TusA is a small sulfur-carrier protein, and the target here was an archaeal version of it. The site was a mostly helical face, together with nearby loops and the end of the chain, where exposed hydrophobic side chains sat among charged ones. The binder was an antibody Fv, made of the variable domains of a heavy chain (HC) and a light chain (LC). All structures were modeled, so every effect on binding described here is a prediction, with no measurement behind it.

Target sequence: MEKLDVRGKVCPLPLFYAKRKISEMEPGEELEVITDDQTAKETIPKWSKIHDQEVVSIEDEDDFIRIRIRKRK

Starting binder: VH: EVQLQESGAELVRPGTSVKMSCKAAGYTFTSYDMGWVKQRPGHGLEWIGDIYPGTGSTNYNEKFKGKATLTADTSSSTAYMQLSSLTSEDSALYYCAREDEYPTDAYDYWGQGTLVTVSA VL: DIVMTQSPASLSASVGETVTITCRASENIYFMLTWYQQKQGKSPQLLVYNANFLDEGVPSRFSGSGSGTQFSLKINSLQPEDFGSYYCQHGKDLPFTFGTGTKLEIK

Here is the predicted structure of the unmutated complex.
């Protein structure tokens, strides 16, 4: 399980860092992204699906969003 | 050096099909999406669709569903596009282009284009 | 589909001038905008990605800016090799539509 905390970052940085982390991972590994940017809640899952990654879950917490992605390719 | 070499010009009749190729070199073919783009004078660039050769997964612009079929042959590192039921509207220059997911998330290398002319 | 509209459609300028080309999206595309340059008779080439990052080897006289629905490409001190057509493209949703294009011609 890889983890990426991008709270305090705003568009485009959360997605940019998520892409970078995913590029360093092996297929089958999971990434947990923590963000407080509502734009990232839409853009990270959308980008992941378009690029054939699996969006495992999107969980709203009180002050942040937890997004889990499994690298498929 | 990344290179995309497209097949030669085609002169074809209406109602027929044509299949063009895009041979990739200088990178791992199965690890990058390959996009296809149409260009006609006065119409700019139109996105047709893409294929991920590693899995064969495709996305199509709805405008080109039923018109274009994207395939890939991993053993020859070659992507293909077939256009069916050709009309004069299909006369155009067709590019293949490699998408780099990181850092650019854009088409960073393009083929030279395949000219298709549909003539009665 | 997201409609990408460029202006101006064509532009004449002299070497050494500064020009700005704009691209408008019909809905919010965040930062997901790419600029391509196409010289006469050649394939498009990547110029700017993610709205404001220059591709490797692109001269610093090029700059991209904007977010949301309004984007610009600025070319400072035009050089002879900068003349040609420029296209934007969004990467937000399928289909990944291109802009209408801007042709930059030498005066």
């Amino acid at each position: 399980m890889e983890k990426l905390d991008v709270r305090g970052k705003v568009c485009p940085l959360p997605l940019f860092y998520a892409k970078r982390k995913i590029s360093e991972m092996e297929p089958g590994e999971e990434l947990e992204v923590i963000t407080d940017d509502q734009t990232a809640k839409e853009t990270i899952p959308k980008w992941s699906k378009i690029h054939d990654q699996e969006v495992v879950s999107i969980e709203d917490e009180d002050d942040f969003i937890r997004i889990r992605i499994r690298k498929r390719k | 050096e990344v290179q995309l070499q497209e097949s030669g010009a085609e002169l074809v009749r209406p109602g027929t099909s044509v299949k063009m190729s895009c041979k990739a070199a200088g990178y791992t073919f199965t690890s990058y999406d390959m996009g296809w783009v149409k260009q006609r004078p006065g119409h700019g660039l139109e996105w047709i669709g893409d294929i991920y050769p590693g899995t064969g997964s495709t996305n199509y612009n709805e405008k080109f569903k039923g018109k274009a079929t994207l395939t890939a042959d991993t053993s020859s590192s070659t992507a293909y596009m077939q256009l069916s039921s050709l009309t004069s509207e299909d006369s155009a220059l067709y590019y293949c282009a490699r998408e780099d997911e990181y850092p650019t998330d854009a088409y960073d290398y393009w083929g030279q284009g395949t000219l298709v002319t549909v003539s009665a | 589909d997201i409609v990408m509209t460029q202006s101006p459609a064509s532009l004449s300028a002299s070497v050494g001038e500064t020009v700005t080309i704009t691209c408008r999206a019909s809905e919010n595309i965040y930062f997901m905008l790419t600029w391509y340059q196409q010289k006469q008779g050649k394939s498009p080439q990547l110029l700017v990605y993610n709205a404001n990052f220059l591709d490797e080897g692109v001269p610093s006289r090029f700059s991209g800016s904007g977010s949301g629905t309004q984007f610009s490409l600025k070319i400072n001190s035009l050089q002879p090799e900068d003349f040609g057509s420029y296209y934007c493209q969004h990467g937000k949703d399928l289909p990944f539509t291109f802009g209408t294009g801007t042709k930059l011609e030498i005066k």

Positions are numbered sequentially along each chain, without a standard antibody scheme. Binder residues carry HC or LC, and residues without a prefix belong to the target. At the start, the HC loops faced the region around K19, W47, H51 and K73, while the LC loops reached P12, T43, K46 and I50. Each new design was built on, and compared with, the best one so far, called the working design.

The first design changed E to M at HC position 101, in CDR-H3, and relative to the starting binder it was predicted to bind far better. The glutamate had rested against W47 and H51 and formed a salt bridge with K73. Methionine kept the contact with both rings but gave up the salt bridge, and a hydrogen bond from HC S57 to D52 also disappeared. Burying a charge is costly, so a flexible, nonpolar side chain probably suited this aromatic patch better. This became the working design.

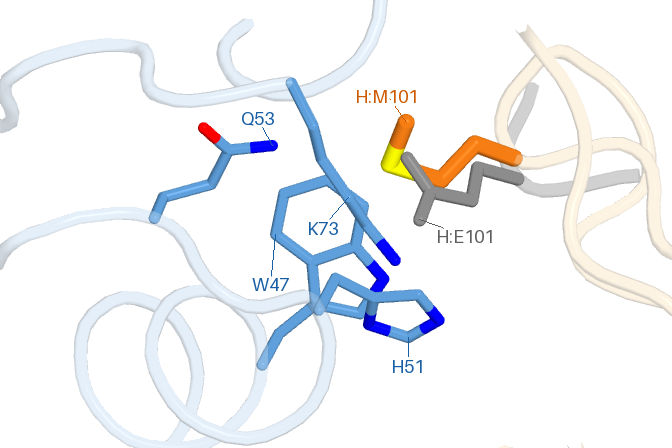
E to M at HC position 101 beside target W47, H51, Q53 and K73, with the old side chain in gray, the new one in orange and target residues in blue. In every panel, a dashed line is a polar contact in that particular model; the text counts only contacts that most of the models share.

Next door, Y to A at HC position 102 was a large predicted loss for binding. The tyrosine had stretched along a target helix, touching F16, K19, R20 and S23, whereas alanine reached only K19. An aromatic ring can cover both another ring and the hydrocarbon stems of lysine and arginine, and a methyl group probably left too much of that surface bare. The tyrosine stayed.

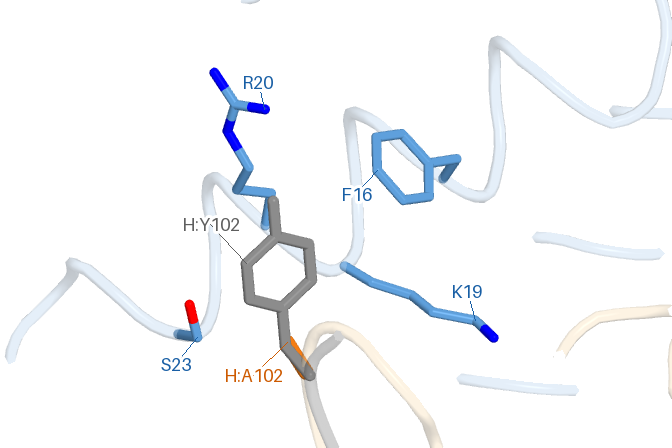
Y to A at HC position 102, with target F16, K19, R20 and S23.

As for the variant with D to E at HC position 105, also in CDR-H3, it bound the target far worse in the model. Aspartate had made a salt bridge with K19 and hydrogen bonds to W47 and H51. Glutamate kept the links to K19 and W47 but lost H51. Nearby, HC M101 came away from H51 and HC Y102 from F16, and small gains elsewhere did not compensate. Since the charge was unchanged, the likely problem was an extra methylene unsettling the loop's fit. The mutation was dropped.

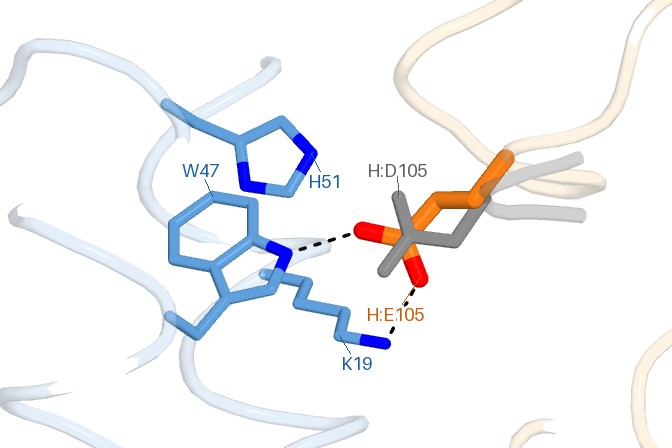
D to E at HC position 105, with target K19, W47 and H51.

The computed verdict on Y to L at LC position 30, in CDR-L1, was reduced binding. Tyrosine had lain across T39, E42 and T43 and hydrogen-bonded to E42. Leucine held only T43, and LC K92 lost its contact with K46. Hydrophobicity alone was apparently not enough on this fairly polar stretch of helix, so the working design kept its tyrosine.

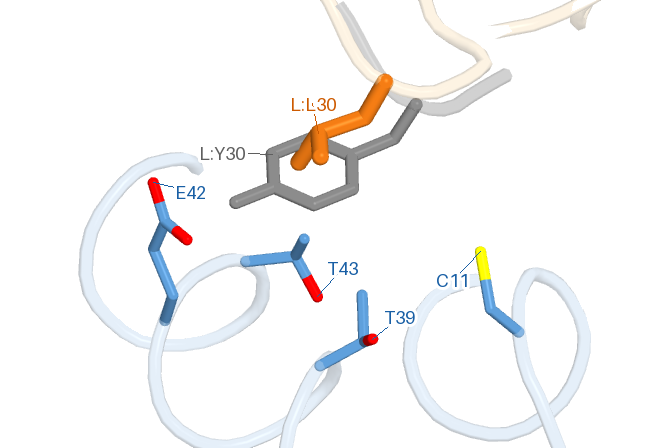
Y to L at LC position 30, with target C11, T39, E42 and T43.

The next design combined E to L at HC position 99, G to M at LC position 91 and K to W at LC position 92, and together they seemed to help predicted binding. In CDR-L3, the lysine had touched K46, like charge against like charge, while the tryptophan lay against both T43 and K46. HC L99 only grazed H51, to which the glutamate had hydrogen-bonded, and LC position 91 had no lasting target contact before or after.

Elsewhere, HC M101 reached K73 and LC L94 reached I50, while LC Y30 lost its hydrogen bond to E42 and LC M32 lost touch with T43. The tryptophan offered a tempting explanation, but no design tested it alone. All three mutations entered the working design.

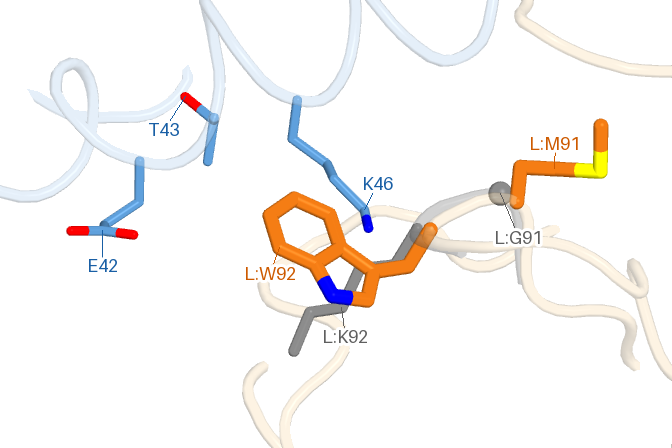
K to W at LC position 92 and G to M at LC position 91, with target E42, T43 and K46.

In the model, Y to S at LC position 30 appeared to leave the binder worse at binding the target. Serine hardly reached T39 and T43 and missed E42, and the new contacts of HC M101 with K73 and LC L94 with I50 vanished. Neither a small hydroxyl-bearing residue nor leucine had matched tyrosine, which suggested that the ring's breadth was what counted. Serine was not kept.

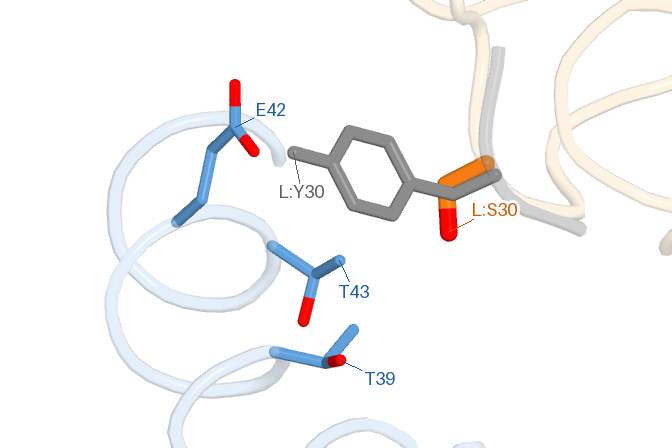
Y to S at LC position 30, with target T39, E42 and T43.

Relative to the working design, the combination of D to H at HC position 33, D to G at HC position 105 and F to I at LC position 96 was expected to bind far worse. The original residues had supplied a salt bridge to K73 from CDR-H1, the polar network with K19, W47 and H51, and packing against I50, respectively. The mutant could not be placed reliably on the target, so its contacts were unknown. Removing acidic partners for both lysines was a plausible cause, but the blame could not be divided. None was retained.

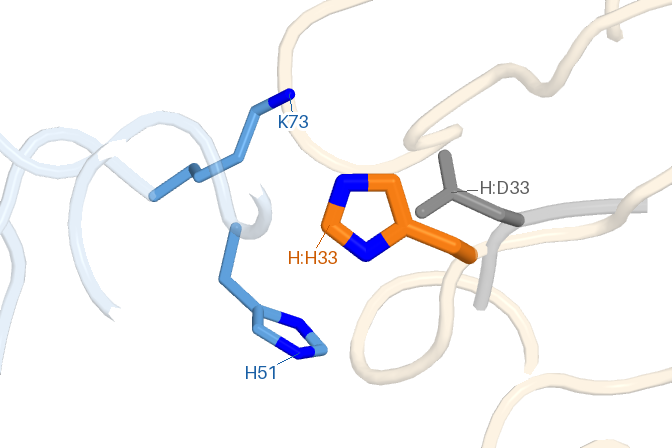
D to H at HC position 33, with target H51 and K73.

Making Y to H at HC position 52, Y to F at HC position 102 and D to Y at LC position 93 together was a large loss for modeled binding. In CDR-H2, HC Y52 had packed against K73, whereas histidine merely brushed D52. LC Y93 still touched K46 but could not form the aspartate's salt bridge. HC F102 preserved the tyrosine's packing along the helix, so the contacts pointed more toward the other two mutations, without isolating either. Contacts with K73, E42 and I50 were also lost elsewhere, and the set was discarded.

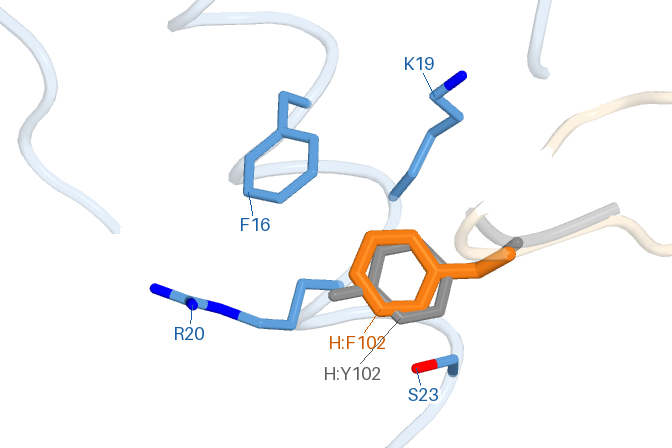
Y to F at HC position 102, with target F16, K19, R20 and S23.

With M to I at HC position 34, in CDR-H1, the story was simple: predicted binding stayed about the same. Neither hydrophobic side chain made a consistent contact with the target, and methionine remained.

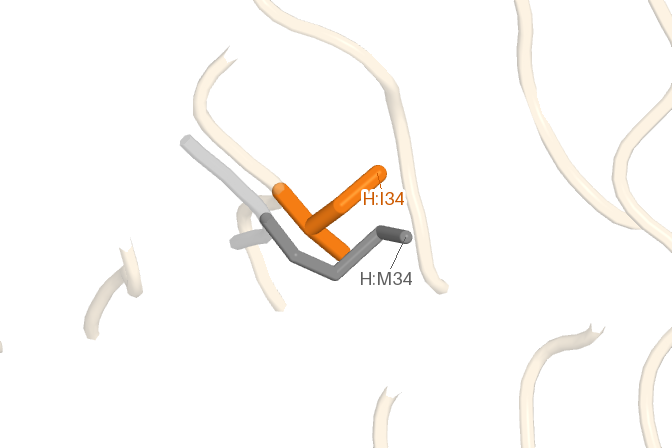
M to I at HC position 34, with no target residue close enough to be drawn.

For P to D at HC position 103, in CDR-H3, the predicted verdict was improved binding. Both residues hydrogen-bonded to K19 through the backbone, and the aspartate gained no salt bridge. The differences lay with its neighbors: HC M101 added a backbone hydrogen bond to W47, and HC Y102 left R20 and picked up I22 and W47. Proline restricts the backbone, so replacing it may have let the loop settle more closely against the target. The working design took on this mutation.

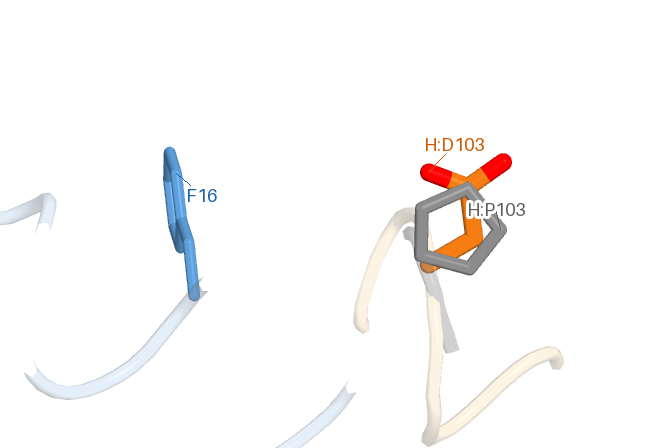
P to D at HC position 103, with target F16.

Changing F to A at LC position 96, in CDR-L3, seemed to matter little for computed binding. Alanine gave up the ring's contact with I50, and HC D105 lost its salt bridge to K19 and hydrogen bond to W47. The contacts did not explain why these losses were tolerated. With no gain on offer, phenylalanine stayed.

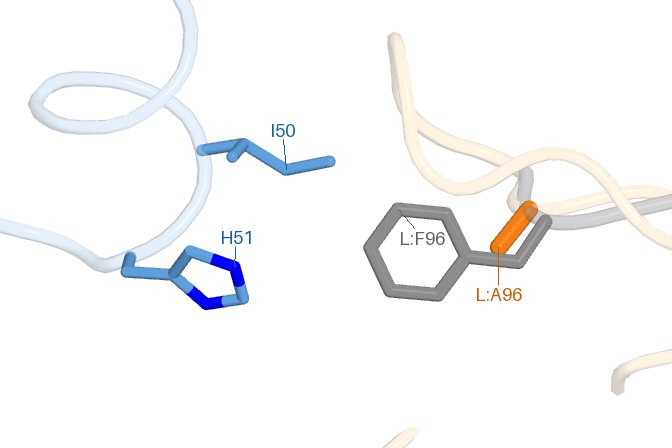
F to A at LC position 96, with target I50 and H51.

S to T at HC position 57, in CDR-H2, appeared to leave the modeled binder no better or worse at binding the target. Serine had hydrogen-bonded to D52 in this working design, and threonine scarcely touched it. A bond exposed to water often adds little, which may have been the case here. Serine was retained.

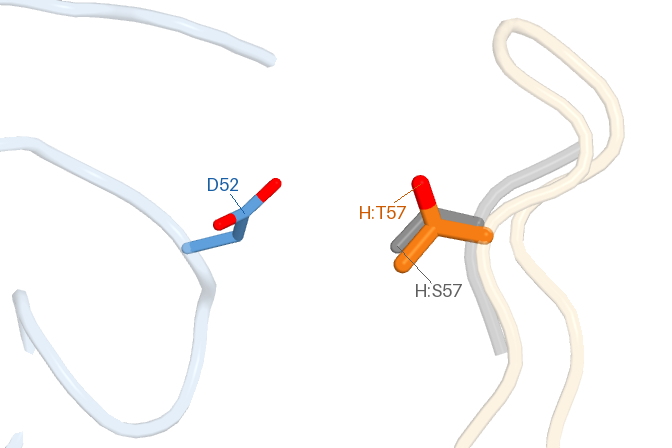
S to T at HC position 57, with target D52.

Compared with the working design, N to G at LC position 52 was predicted to bind about the same. This CDR-L2 position had no sustained target contact with either residue, and the mutation was not carried forward.

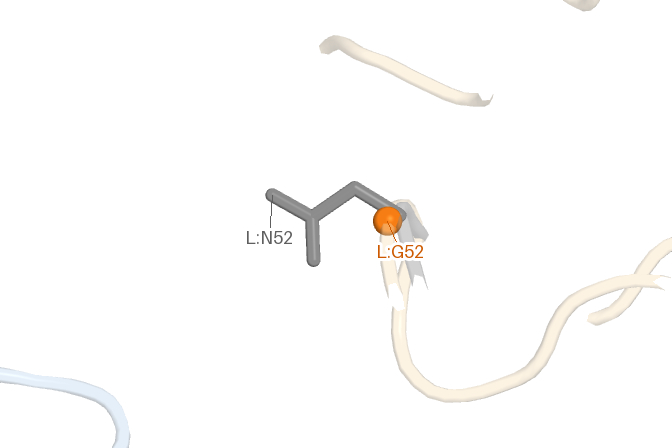
N to G at LC position 52, with no target residue close enough to be drawn.

Another design joined S to A at HC position 57, Y to N at HC position 102 and D to E at HC position 105, for a large predicted loss in binding. By then, HC Y102 packed against K19, I22, S23 and W47 and hydrogen-bonded to Q53 and the backbone of K73. Asparagine made only glancing contact with K19 and W47. HC E105 again missed H51, and HC A57 could not hydrogen-bond to D52. The CDR-H3 mutations were the likelier causes, given the earlier single mutations at those positions. The working design stood.

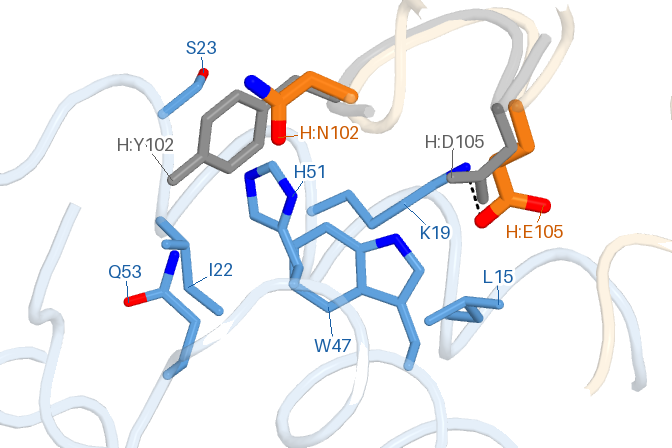
Y to N at HC position 102 and D to E at HC position 105, with target residues including K19, I22, W47, H51 and Q53.

When it came to Y to Q at HC position 52, the variant bound the target worse in the model. Glutamine still packed against K73, but the hydrogen bonds from HC Y102 to Q53 and from HC D105 to H51 were lost. The rigid ring may have helped hold K73 and the neighboring loop in place, which a flexible amide would do less well. Tyrosine was kept.

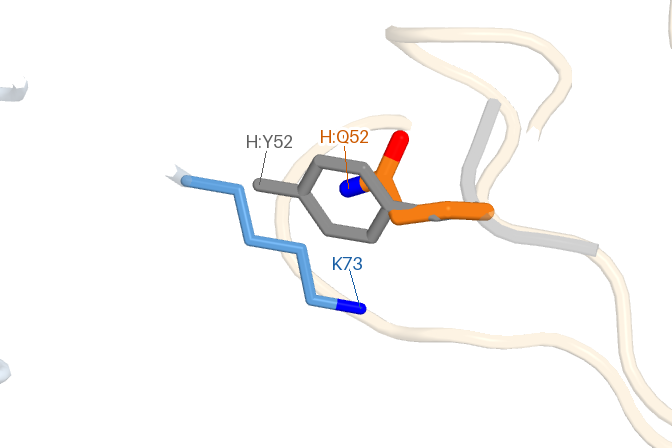
Y to Q at HC position 52, with target K73.

The modeled verdict on S to G at HC position 57 was essentially unchanged binding. Glycine lost the contact with D52 altogether, supporting the idea that this hydrogen bond was dispensable. The mutation was not adopted.

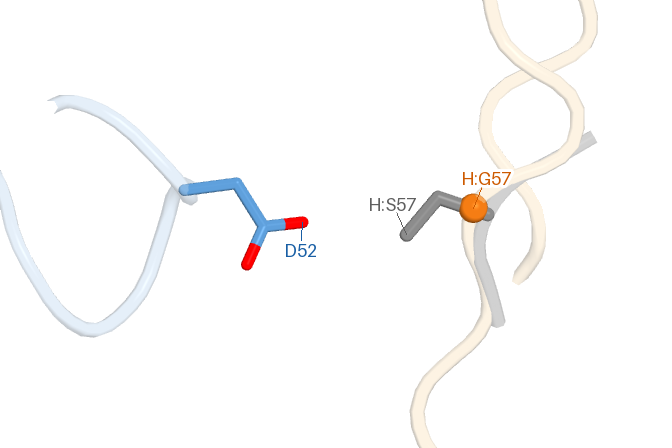
S to G at HC position 57, with target D52.

Taken together, D to N at HC position 105, Y to L at LC position 30 and L to I at LC position 94 seemed to hurt predicted binding badly. The uncharged asparagine kept the hydrogen bond to H51 but lost K19 and W47. LC L30 only skimmed T39, E42 and T43, while LC I94 packed against I50 as leucine had. A new hydrogen bond from HC N59 to the backbone of I50 did not make up the difference. Leucine at LC position 30 had already been unfavorable alone, so the asparagine's share was uncertain. All three were set aside.

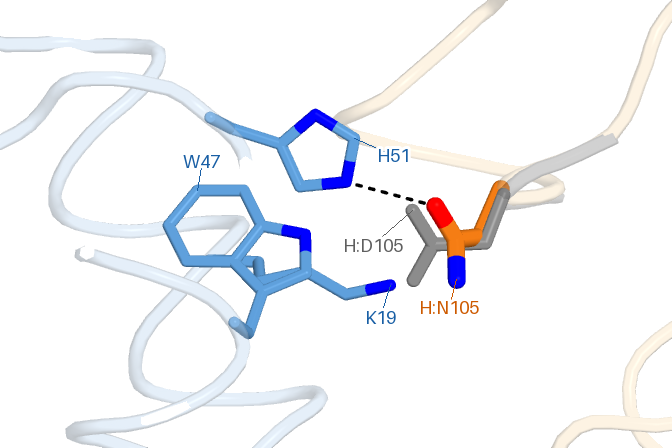
D to N at HC position 105, with target K19, W47 and H51.

The best design overall was therefore the one completed by P to D at HC position 103. It also carried E to L at HC position 99, E to M at HC position 101, G to M at LC position 91 and K to W at LC position 92. It was predicted to bind far better than the starting binder, with a confidently modeled interface.

Final binder: VH: EVQLQESGAELVRPGTSVKMSCKAAGYTFTSYDMGWVKQRPGHGLEWIGDIYPGTGSTNYNEKFKGKATLTADTSSSTAYMQLSSLTSEDSALYYCARLDMYDTDAYDYWGQGTLVTVSA VL: DIVMTQSPASLSASVGETVTITCRASENIYFMLTWYQQKQGKSPQLLVYNANFLDEGVPSRFSGSGSGTQFSLKINSLQPEDFGSYYCQHMWDLPFTFGTGTKLEIK

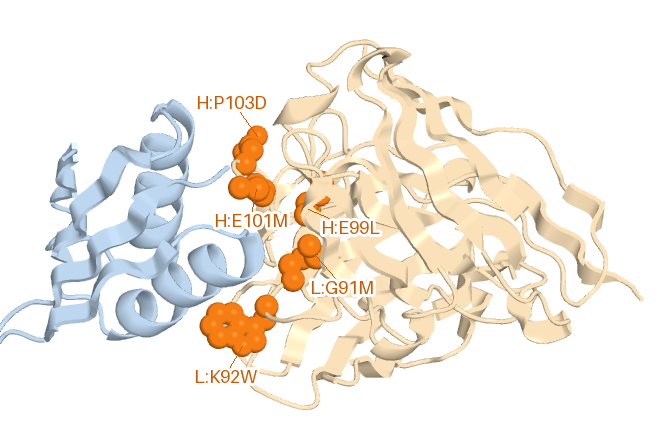
The whole final complex, with the target in pale blue, the binder in pale orange and side chains that differ from the start as orange spheres.

For this target, the predictions favored an interface centered on CDR-H3. They preferred nonpolar methionine over glutamate at HC position 101, against W47 and H51, and a large aromatic at HC position 102, along the helix bearing K19. Aspartate did better than proline at HC position 103, and the short aspartate at HC position 105 linked K19, W47 and H51. Around that center, they favored tyrosine at HC position 52 against K73 and at LC position 30 across T39, E42 and T43.

Tryptophan at LC position 92 and the salt bridges from HC D33 to K73 and LC D93 to K46 belonged to the favored design, but were tested only in combinations. LC F31, LC N50 and LC F53 covered the patch around F16 and were never varied. HC positions 34 and 57 and LC positions 52 and 96 tolerated the substitutions tried. The predictions argued against shrinking the three tyrosines, lengthening HC D105, or restoring a charge at HC position 101 for the sake of a salt bridge.